A glycine on the face of a helix leaves a gap among larger side chains in the target, a YCII-related domain-containing protein from Candidatus Aeolococcus gillhamiae. The binding site spanned this helix, the following loop and nearby strands. Nothing was tested in the laboratory, and all structures and effects on binding were computed.

Target sequence: MKYMLLIRSPADTPVRREDMLPRHEKFIEATGRRGKLVDGAELADVTTATTLRRQGNDTIVTDGPHAETKEHLGGYYLIDCADLDEAIEIGRDVPLVDGATLEIRPLVEH

Starting minibinder, 85 residues: GIEEIRESLERISKLMEKALEEETEESKVEMLNAVKEFAEKYGLDALVRKVGRILSKPEPITRLEVVNIYYIFERNARLLIKELQ

A model of the two together, with the target as the first chain:
């Protein structure tokens, strides 16, 4: 089953990105050696976001993220594993700064 | 077939180790090009596009990008072998 591991960080992250990179390399290597890593990416800063919103028959395009969020999606991993228990096991190794969260969500299989 | 894919796994693994040891843009490009060629040959379109974007951006290739691309490639290569068995 495939799971999204969604990394959400506070707007004012106290740990520099460079300090986190070796920990992400270790996670990618460990998960990849098990054959479980499908994809992953770091997202650009939240100020680069564009939001599309449907309003009736129209689409409204605005600069920035969906309004009023205090946590921003910073990156993700896509993993392929046996079940949620394994996804949680893998997720425990994802590097998180203080105040960040990891949301584990299964993909819908069709 | 399978032997050719196994040879690609061995060669690209060595290119990844070289890229991480040397940390030069040239060694990272060499590894990414080898992955792209493999992905093109076996119809791995998403991987072709992902590598292409990394190669075309103005910023230098990062260690994280090298490691990430390698393990995505490795998984795809091993799945192809399993499919062919």
């Amino acid at each position: 089953m495939k799971y999204m591991l969604l990394i959400r960080s506070p707007a004012d992250t106290p740990v520099r990105r460079e300090d986190m990179l070796p920990r992400h390399e270790k996670f990618i290597e460990a998960t990849g050696r098990r054959g479980k890593l499908v994809d992953g990416a770091e997202l650009a800063d939240v100020t680069t976001a564009t939001t599309l919103r449907r309003q009736g028959n129209d689409t409204i395009v605005t600069d920035g993220p969906h309004a009023e969020t205090k946590e921003h999606l910073g990156g993700y991993y896509l993993i392929d594993c046996a079940d949620l228990d394994e996804a949680i096991e893998i997720g425990r190794d994802v590097p998180l700064v203080d105040g960040a969260t990891l949301e584990i969500r299964p993909l819908v299989e069709h | 077939g399978i032997e050719e894919i196994r040879e690609s796994l061995e060669r690209i693994s060595k290119l990844m180790e070289k890229a991480l040891e040397e940390e030069t843009e040239e060694s990272k490009v060499e590894m990414l090009n080898a992955v792209k060629e493999f992905a093109e040959k076996y119809g791995l379109d998403a991987l072709v596009r992902k590598v292409g974007r990394i190669l075309s951006k103005p910023e230098p290739i990062t260690r994280l990008e090298v490691v990430n691309i390698y393990y995505i490639f490795e998984r795809n290569a091993r799945l192809l072998i399993k499919e062919l068995q």

In the starting model, the binder's fourth helix laid Arg63, Leu64, Val67 and Tyr71 along the target helix from His24 to Arg33. Binder Lys50, Asn68, Ile72 and Arg75 met the target's loop and strands. Each step mutated the best design to that point, called the template.

## Step 1: R75V

R75V, when placed in the template, shifted predicted binding very unfavorably. Arg75, on the binder's fourth helix, had formed a salt bridge with target Asp80, hydrogen-bonded to the Gly35 backbone and rested against Val38. The variant could not be placed on the target with confidence, plausibly because valine is too short and nonpolar to replace those interactions. The template was unchanged.

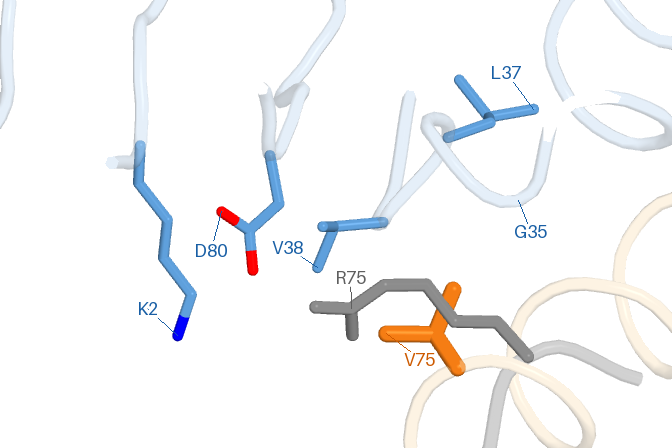
R75V near target Gly35, Val38 and Asp80, with the old side chain in gray, the new one in orange and target residues in blue. Dashes in these pictures mark polar contacts in a single prediction; the text goes by what most predictions agree on, which may be fewer bonds.

## Step 2: R75Y

As far as predicted binding went, R75Y was beneficial. Tyrosine gave up the salt bridge and the bond to target Gly35, but hydrogen-bonded to Asp80 and lay against Leu37, Val38 and Asp80. Its ring probably suited this nonpolar patch while still delivering a polar group to the carboxylate. This variant became the template.

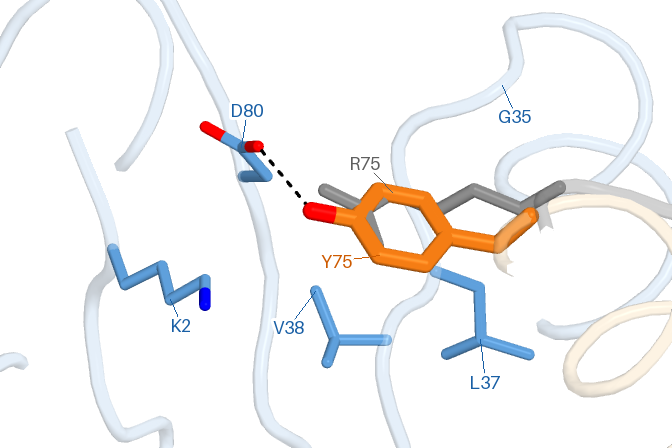
R75Y beside target Leu37, Val38 and Asp80.

## Step 3: E74L and Y75R

For the E74L and Y75R variant, predicted affinity fell relative to the template. Binder position 74 only grazed target Gly32 as either glutamate or leucine. Arg75 recovered its bonds to target Gly35 and Asp80 but lacked the tyrosine's contact with Leu37, and binder Asn68 lost touch with target Ile28. Undoing step 2 could account for the decline, although E74L was not tested alone. Neither mutation was kept.

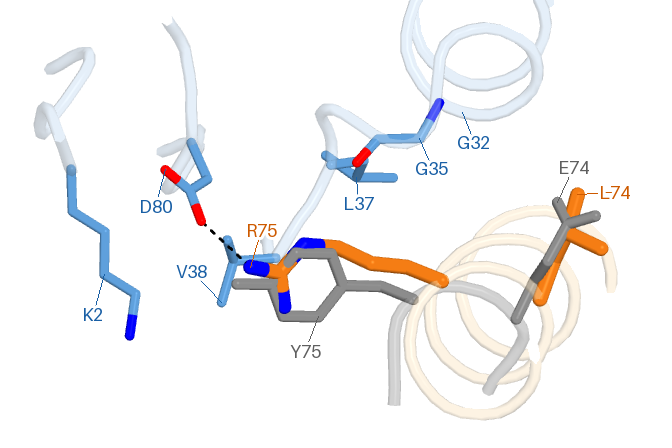
E74L and Y75R near target Gly32, Gly35, Val38 and Asp80.

## Step 4: R63K

When R63K was introduced, the predicted verdict for binding was essentially no change. Lysine, early in the binder's fourth helix, still leaned on target Glu25 but lacked the arginine's salt bridge to it. That ion pair therefore seemed dispensable, at least while a long, positive side chain remained. Arg63 was retained.

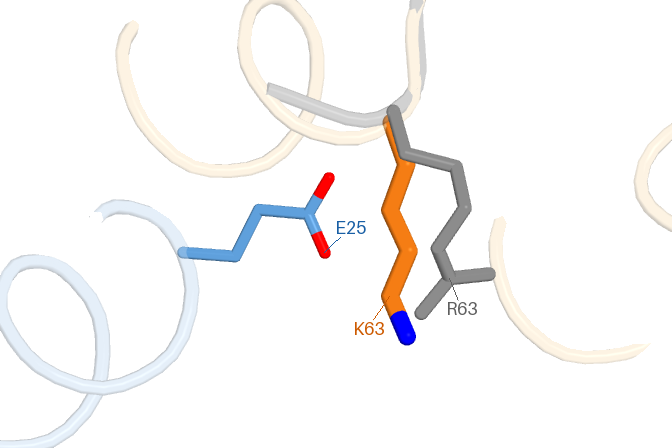
R63K beside target Glu25.

## Step 5: Y71D

Placing Y71D in the template moved predicted binding sharply for the worse. The ring of binder Tyr71 had covered target Gly32, between Glu29 and Arg33, and with aspartate the model found no reliable binding mode. A short carboxylate would be expected to leave the glycine uncovered and bring negative charge near Glu29. The mutation was discarded.

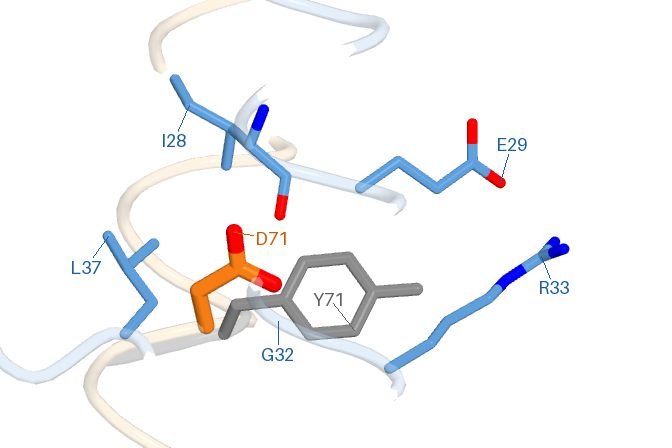
Y71D near target Glu29, Gly32 and Arg33, with the variant laid onto the earlier design's pose.

## Step 6: V67A and Y71N

In terms of modelled binding, V67A with Y71N was strongly detrimental. Binder Val67 had touched target Ile28 and Glu29, one helical turn from Tyr71, and shrinking both side chains again left the complex without a dependable arrangement. Lost coverage of the target helix was the likely cause, though the share due to each mutation was unresolved. Both were dropped.

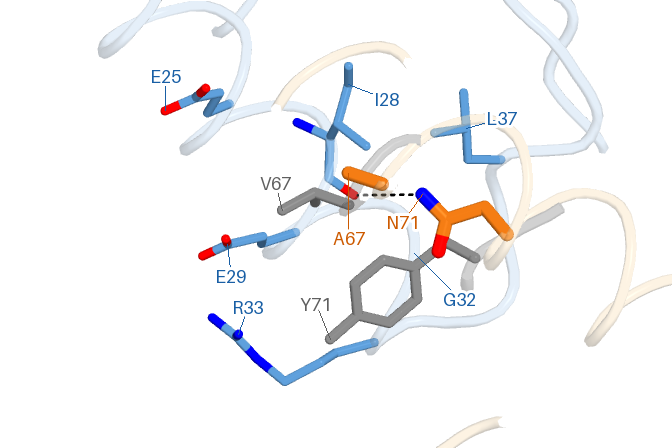
V67A and Y71N facing target Ile28, Glu29, Gly32 and Arg33.

## Step 7: T62E

With T62E, predicted affinity rose above that of the template. Thr62, in the binder loop preceding the fourth helix, had made no consistent contact with the target. The longer, negative glutamate formed a salt bridge with target Arg17, which may have helped by extending the interface at its edge. Glu62 was carried forward.

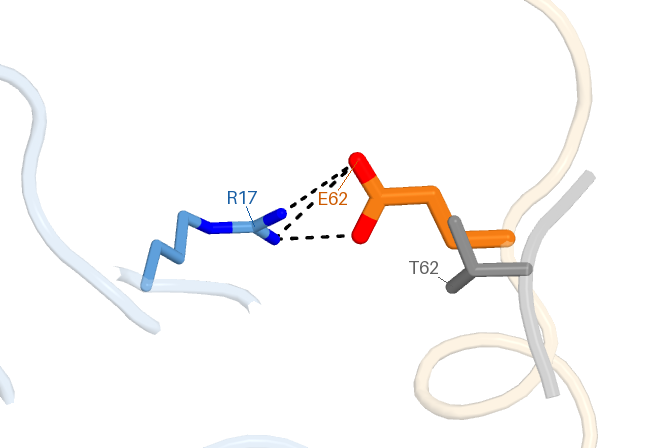
T62E beside target Arg17.

## Step 8: L64V and N68L

On introducing L64V and N68L, the computed verdict for binding was improvement. Binder Val64 kept the leucine's contacts with target His24 and Glu25 but withdrew from Leu21 and Ile28. Leu68 continued to touch target Ile28 and exchanged the asparagine's hydrogen bond to the Gly40 backbone for nonpolar contact with that residue. Binder Val67 also gained contact with target Glu29.

The pair may have seated the fourth helix more snugly around target Ile28, but neither mutation could be credited separately. Both entered the template.

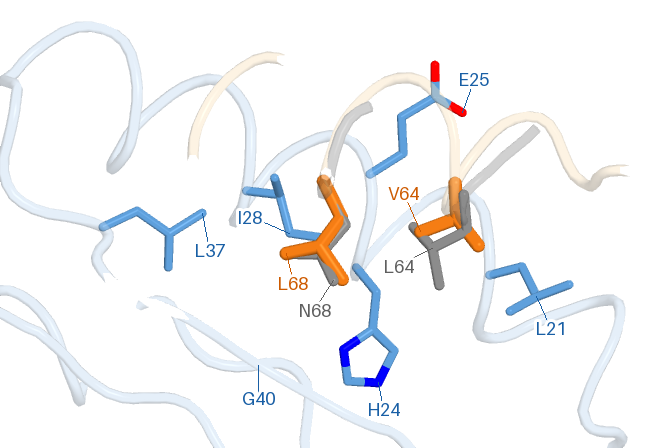
L64V and N68L near target Leu21, His24, Glu25, Ile28 and Gly40.

## Step 9: Y75R

Y75R, made alone in this template, left predicted binding about where it was. Arginine replaced the tyrosine's contact with target Val38 and hydrogen bond to Asp80 with a salt bridge to Asp80 and a bond to the Gly35 backbone. Elsewhere, binder Glu62 came near the like-charged target Glu42, and binder Val64 left target Glu25.

The earlier advantage of tyrosine thus appeared to depend on context, and here it was no longer touching target Leu37. Either long side chain could reach Asp80, and Tyr75 stayed.

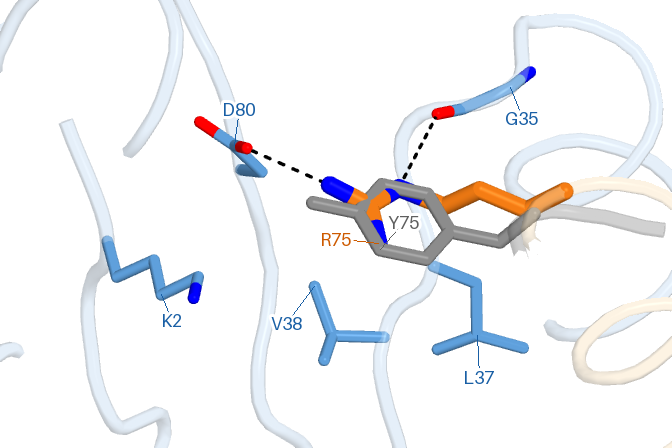
Y75R beside target Gly35, Val38 and Asp80.

## Step 10: K50Y and I72H

For predicted binding, K50Y with I72H was highly detrimental. Lys50, on the binder's third helix, had formed a salt bridge with target Asp39 and a hydrogen bond to the Gly40 backbone, while Ile72 on the fourth helix lay against Asp39. Both replacements merely brushed this strand. Binder Val67 also lost target Glu25 and Glu29, although Val64 gained Leu21.

A loosened hold on the strand probably explained the result, but it could not be assigned to one mutation. Neither was adopted.

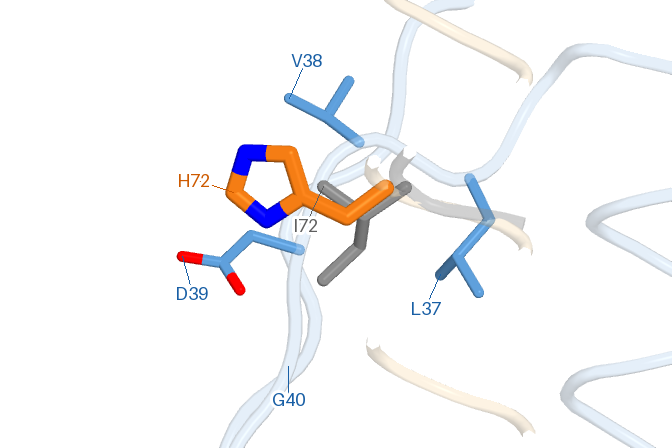
I72H near target Val38, Asp39 and Gly40.

## Step 11: Y71T and E74K

The predicted affinity of the Y71T and E74K variant dropped below the template's. Binder Thr71 touched target Ile28 and Leu37 in place of the tyrosine's Glu29, Gly32 and Arg33. Lys74 only skimmed target Gly32 and Arg33, remaining as peripheral as the glutamate had been. The contacts pointed to loss of the ring as the likelier cause, and the template stood.

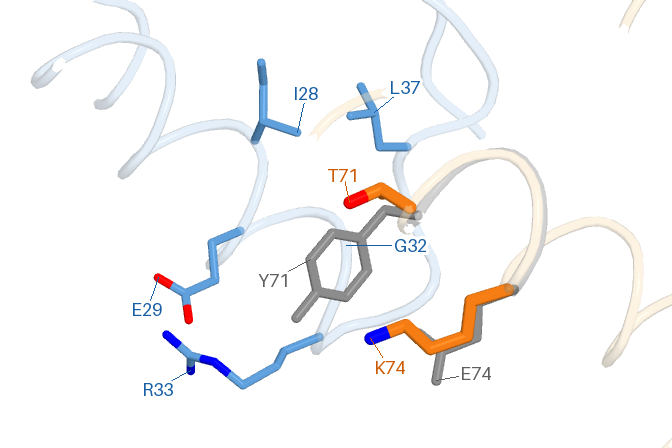
Y71T and E74K near target Ile28, Glu29, Gly32, Arg33 and Leu37.

## Step 12: E74K

When E74K was introduced alone, the model indicated no real change in binding. Binder Glu74 had been at the fringe of target Gly32, and lysine made no lasting contact with the target. Tolerance of this charge reversal suggested that Y71T had driven the decline in step 11. Glu74 was kept.

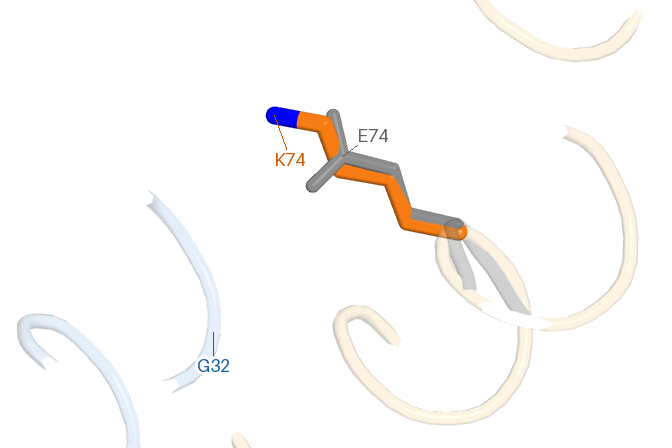
E74K near target Gly32.

## Step 13: E62T

Placing E62T in the template left predicted binding roughly unaltered. The binder loop lost its salt bridge to target Arg17, while binder Val64 picked up contact with target Leu21. That contact may have compensated, or the bridge may have mattered less after the mutations of step 8. Glu62 remained in the template.

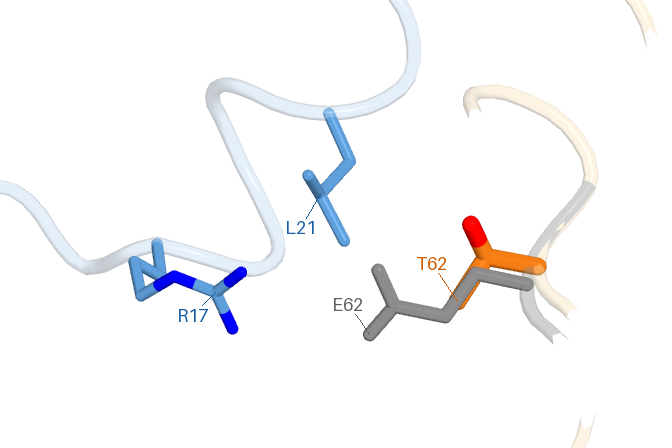
E62T near target Arg17 and Leu21.

## Step 14: Y71F

As far as modelled binding was concerned, Y71F was neutral. Phenylalanine covered target Glu29, Gly32 and Arg33 just as tyrosine had. This implied that the ring supplied the useful interaction and the hydroxyl added little. The template kept Tyr71.

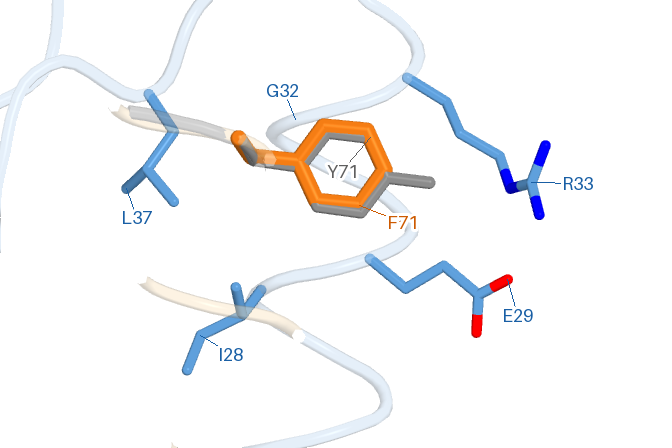
Y71F against target Glu29, Gly32 and Arg33.

## Step 15: Y71W

For the Y71W variant, predicted affinity stayed about level with the template. The larger ring preserved the contacts with target Glu29, Gly32 and Arg33 and added Ile28. Binder Val64 gained target Leu21, but binder Val67 lost Glu25 and Glu29, and binder Glu62 approached the negative target Glu42. The site seemed to accommodate the extra bulk through offsetting adjustments, and the mutation was not carried forward.

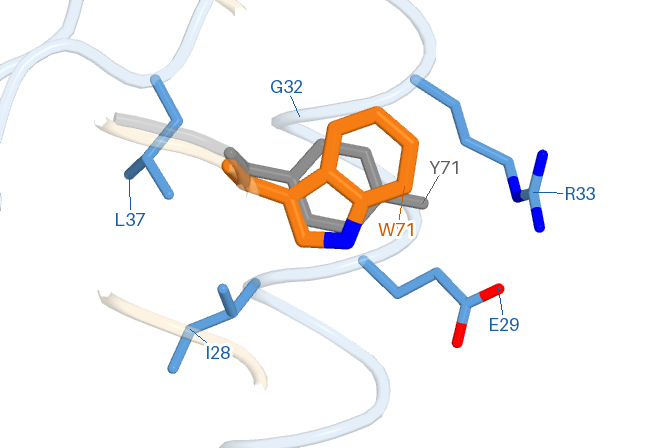
Y71W against target Ile28, Glu29, Gly32 and Arg33.

## Step 16: V64I

Introducing V64I brought no appreciable change in computed binding. Isoleucine kept contact with target His24 and reached Leu21 and Ile28, but gave up Glu25, while binder Val67 lost target Glu29. The extra carbon apparently redistributed the packing without improving it. Val64 was retained.

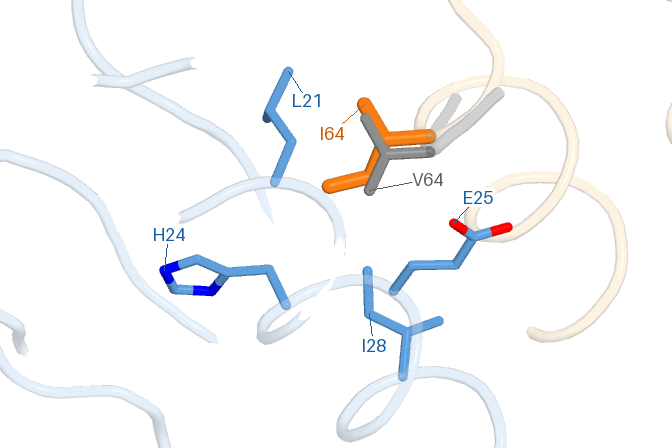
V64I near target Leu21, His24, Glu25 and Ile28.

## Step 17: Y71L

Y71L shifted the template's predicted binding unfavorably. Leucine touched target Ile28, Glu29 and Gly32 but no longer reached Arg33, and binder Val67 lost contact with target Ile28. Hydrophobicity alone therefore seemed insufficient, since only flat aromatic rings had spanned the glycine as far as Arg33 and maintained predicted binding. The mutation was set aside.

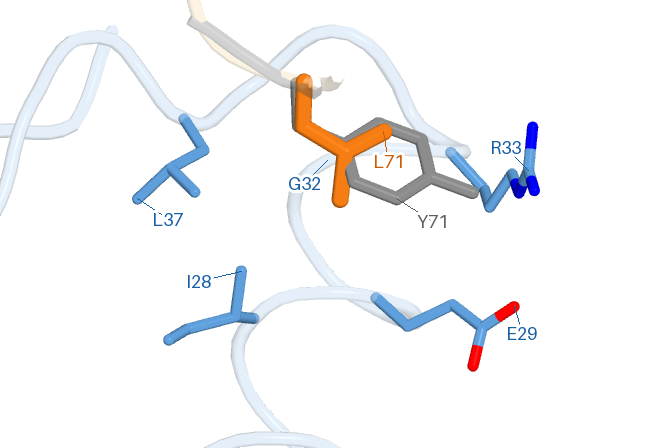
Y71L near target Ile28, Glu29, Gly32 and Arg33.

## Step 18: L68Y

With respect to predicted binding, L68Y was detrimental. Tyrosine hydrogen-bonded to target Asp39 and the Gly40 backbone, and binder Ile72 gained contact with target Leu37. However, position 68 no longer touched target Ile28, and binder Lys50 lost its own bond to Gly40. The bulkier side chain seemed to make new polar contacts at the expense of existing interactions. Leu68 stayed.

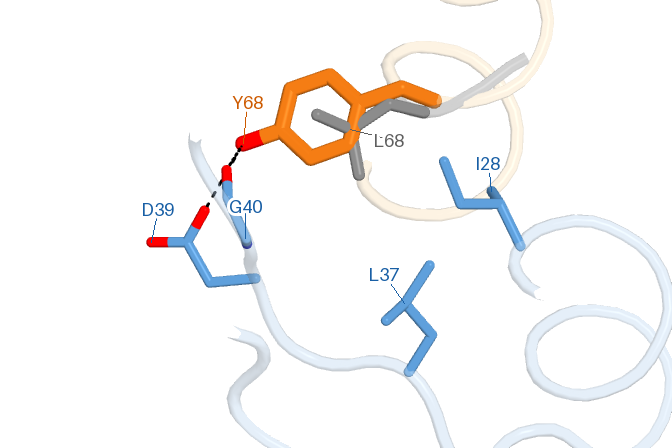
L68Y near target Ile28, Asp39 and Gly40.

## Final design

The best design was the template established in step 8, carrying T62E, L64V, N68L and R75Y. It was predicted to bind far better than the starting design, and its interface was modelled with confidence.

Final sequence: GIEEIRESLERISKLMEKALEEETEESKVEMLNAVKEFAEKYGLDALVRKVGRILSKPEPIERVEVVLIYYIFEYNARLLIKELQ

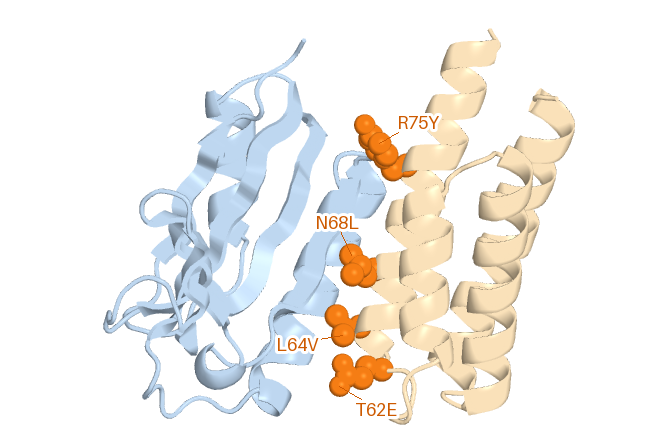
The final complex, with the target in pale blue, the binder in pale orange and side chains that differ from the start as orange spheres.

The predictions favored an aromatic ring at binder position 71, lying over target Gly32 between Glu29 and Arg33, with tyrosine, phenylalanine and tryptophan about equivalent. At position 75 they favored a long side chain able to bond with target Asp80, either tyrosine or arginine. Along the target helix they favored compact nonpolar residues: valine or isoleucine at 64, valine at 67, and leucine at 68 between target Ile28 and Gly40. Binder Lys50 and Ile72 were best left in place against target Asp39, though they were only changed together, and Val67 was likewise never varied alone.

The edges were more permissive. Binder position 63 accepted arginine or lysine, position 74 accepted either charge, and glutamate at 62, facing target Arg17, helped in one template but was dispensable later. The predictions argued against small polar or aliphatic residues at 71, valine at 75, tyrosine at 68, and the combination of tyrosine at 50 with histidine at 72.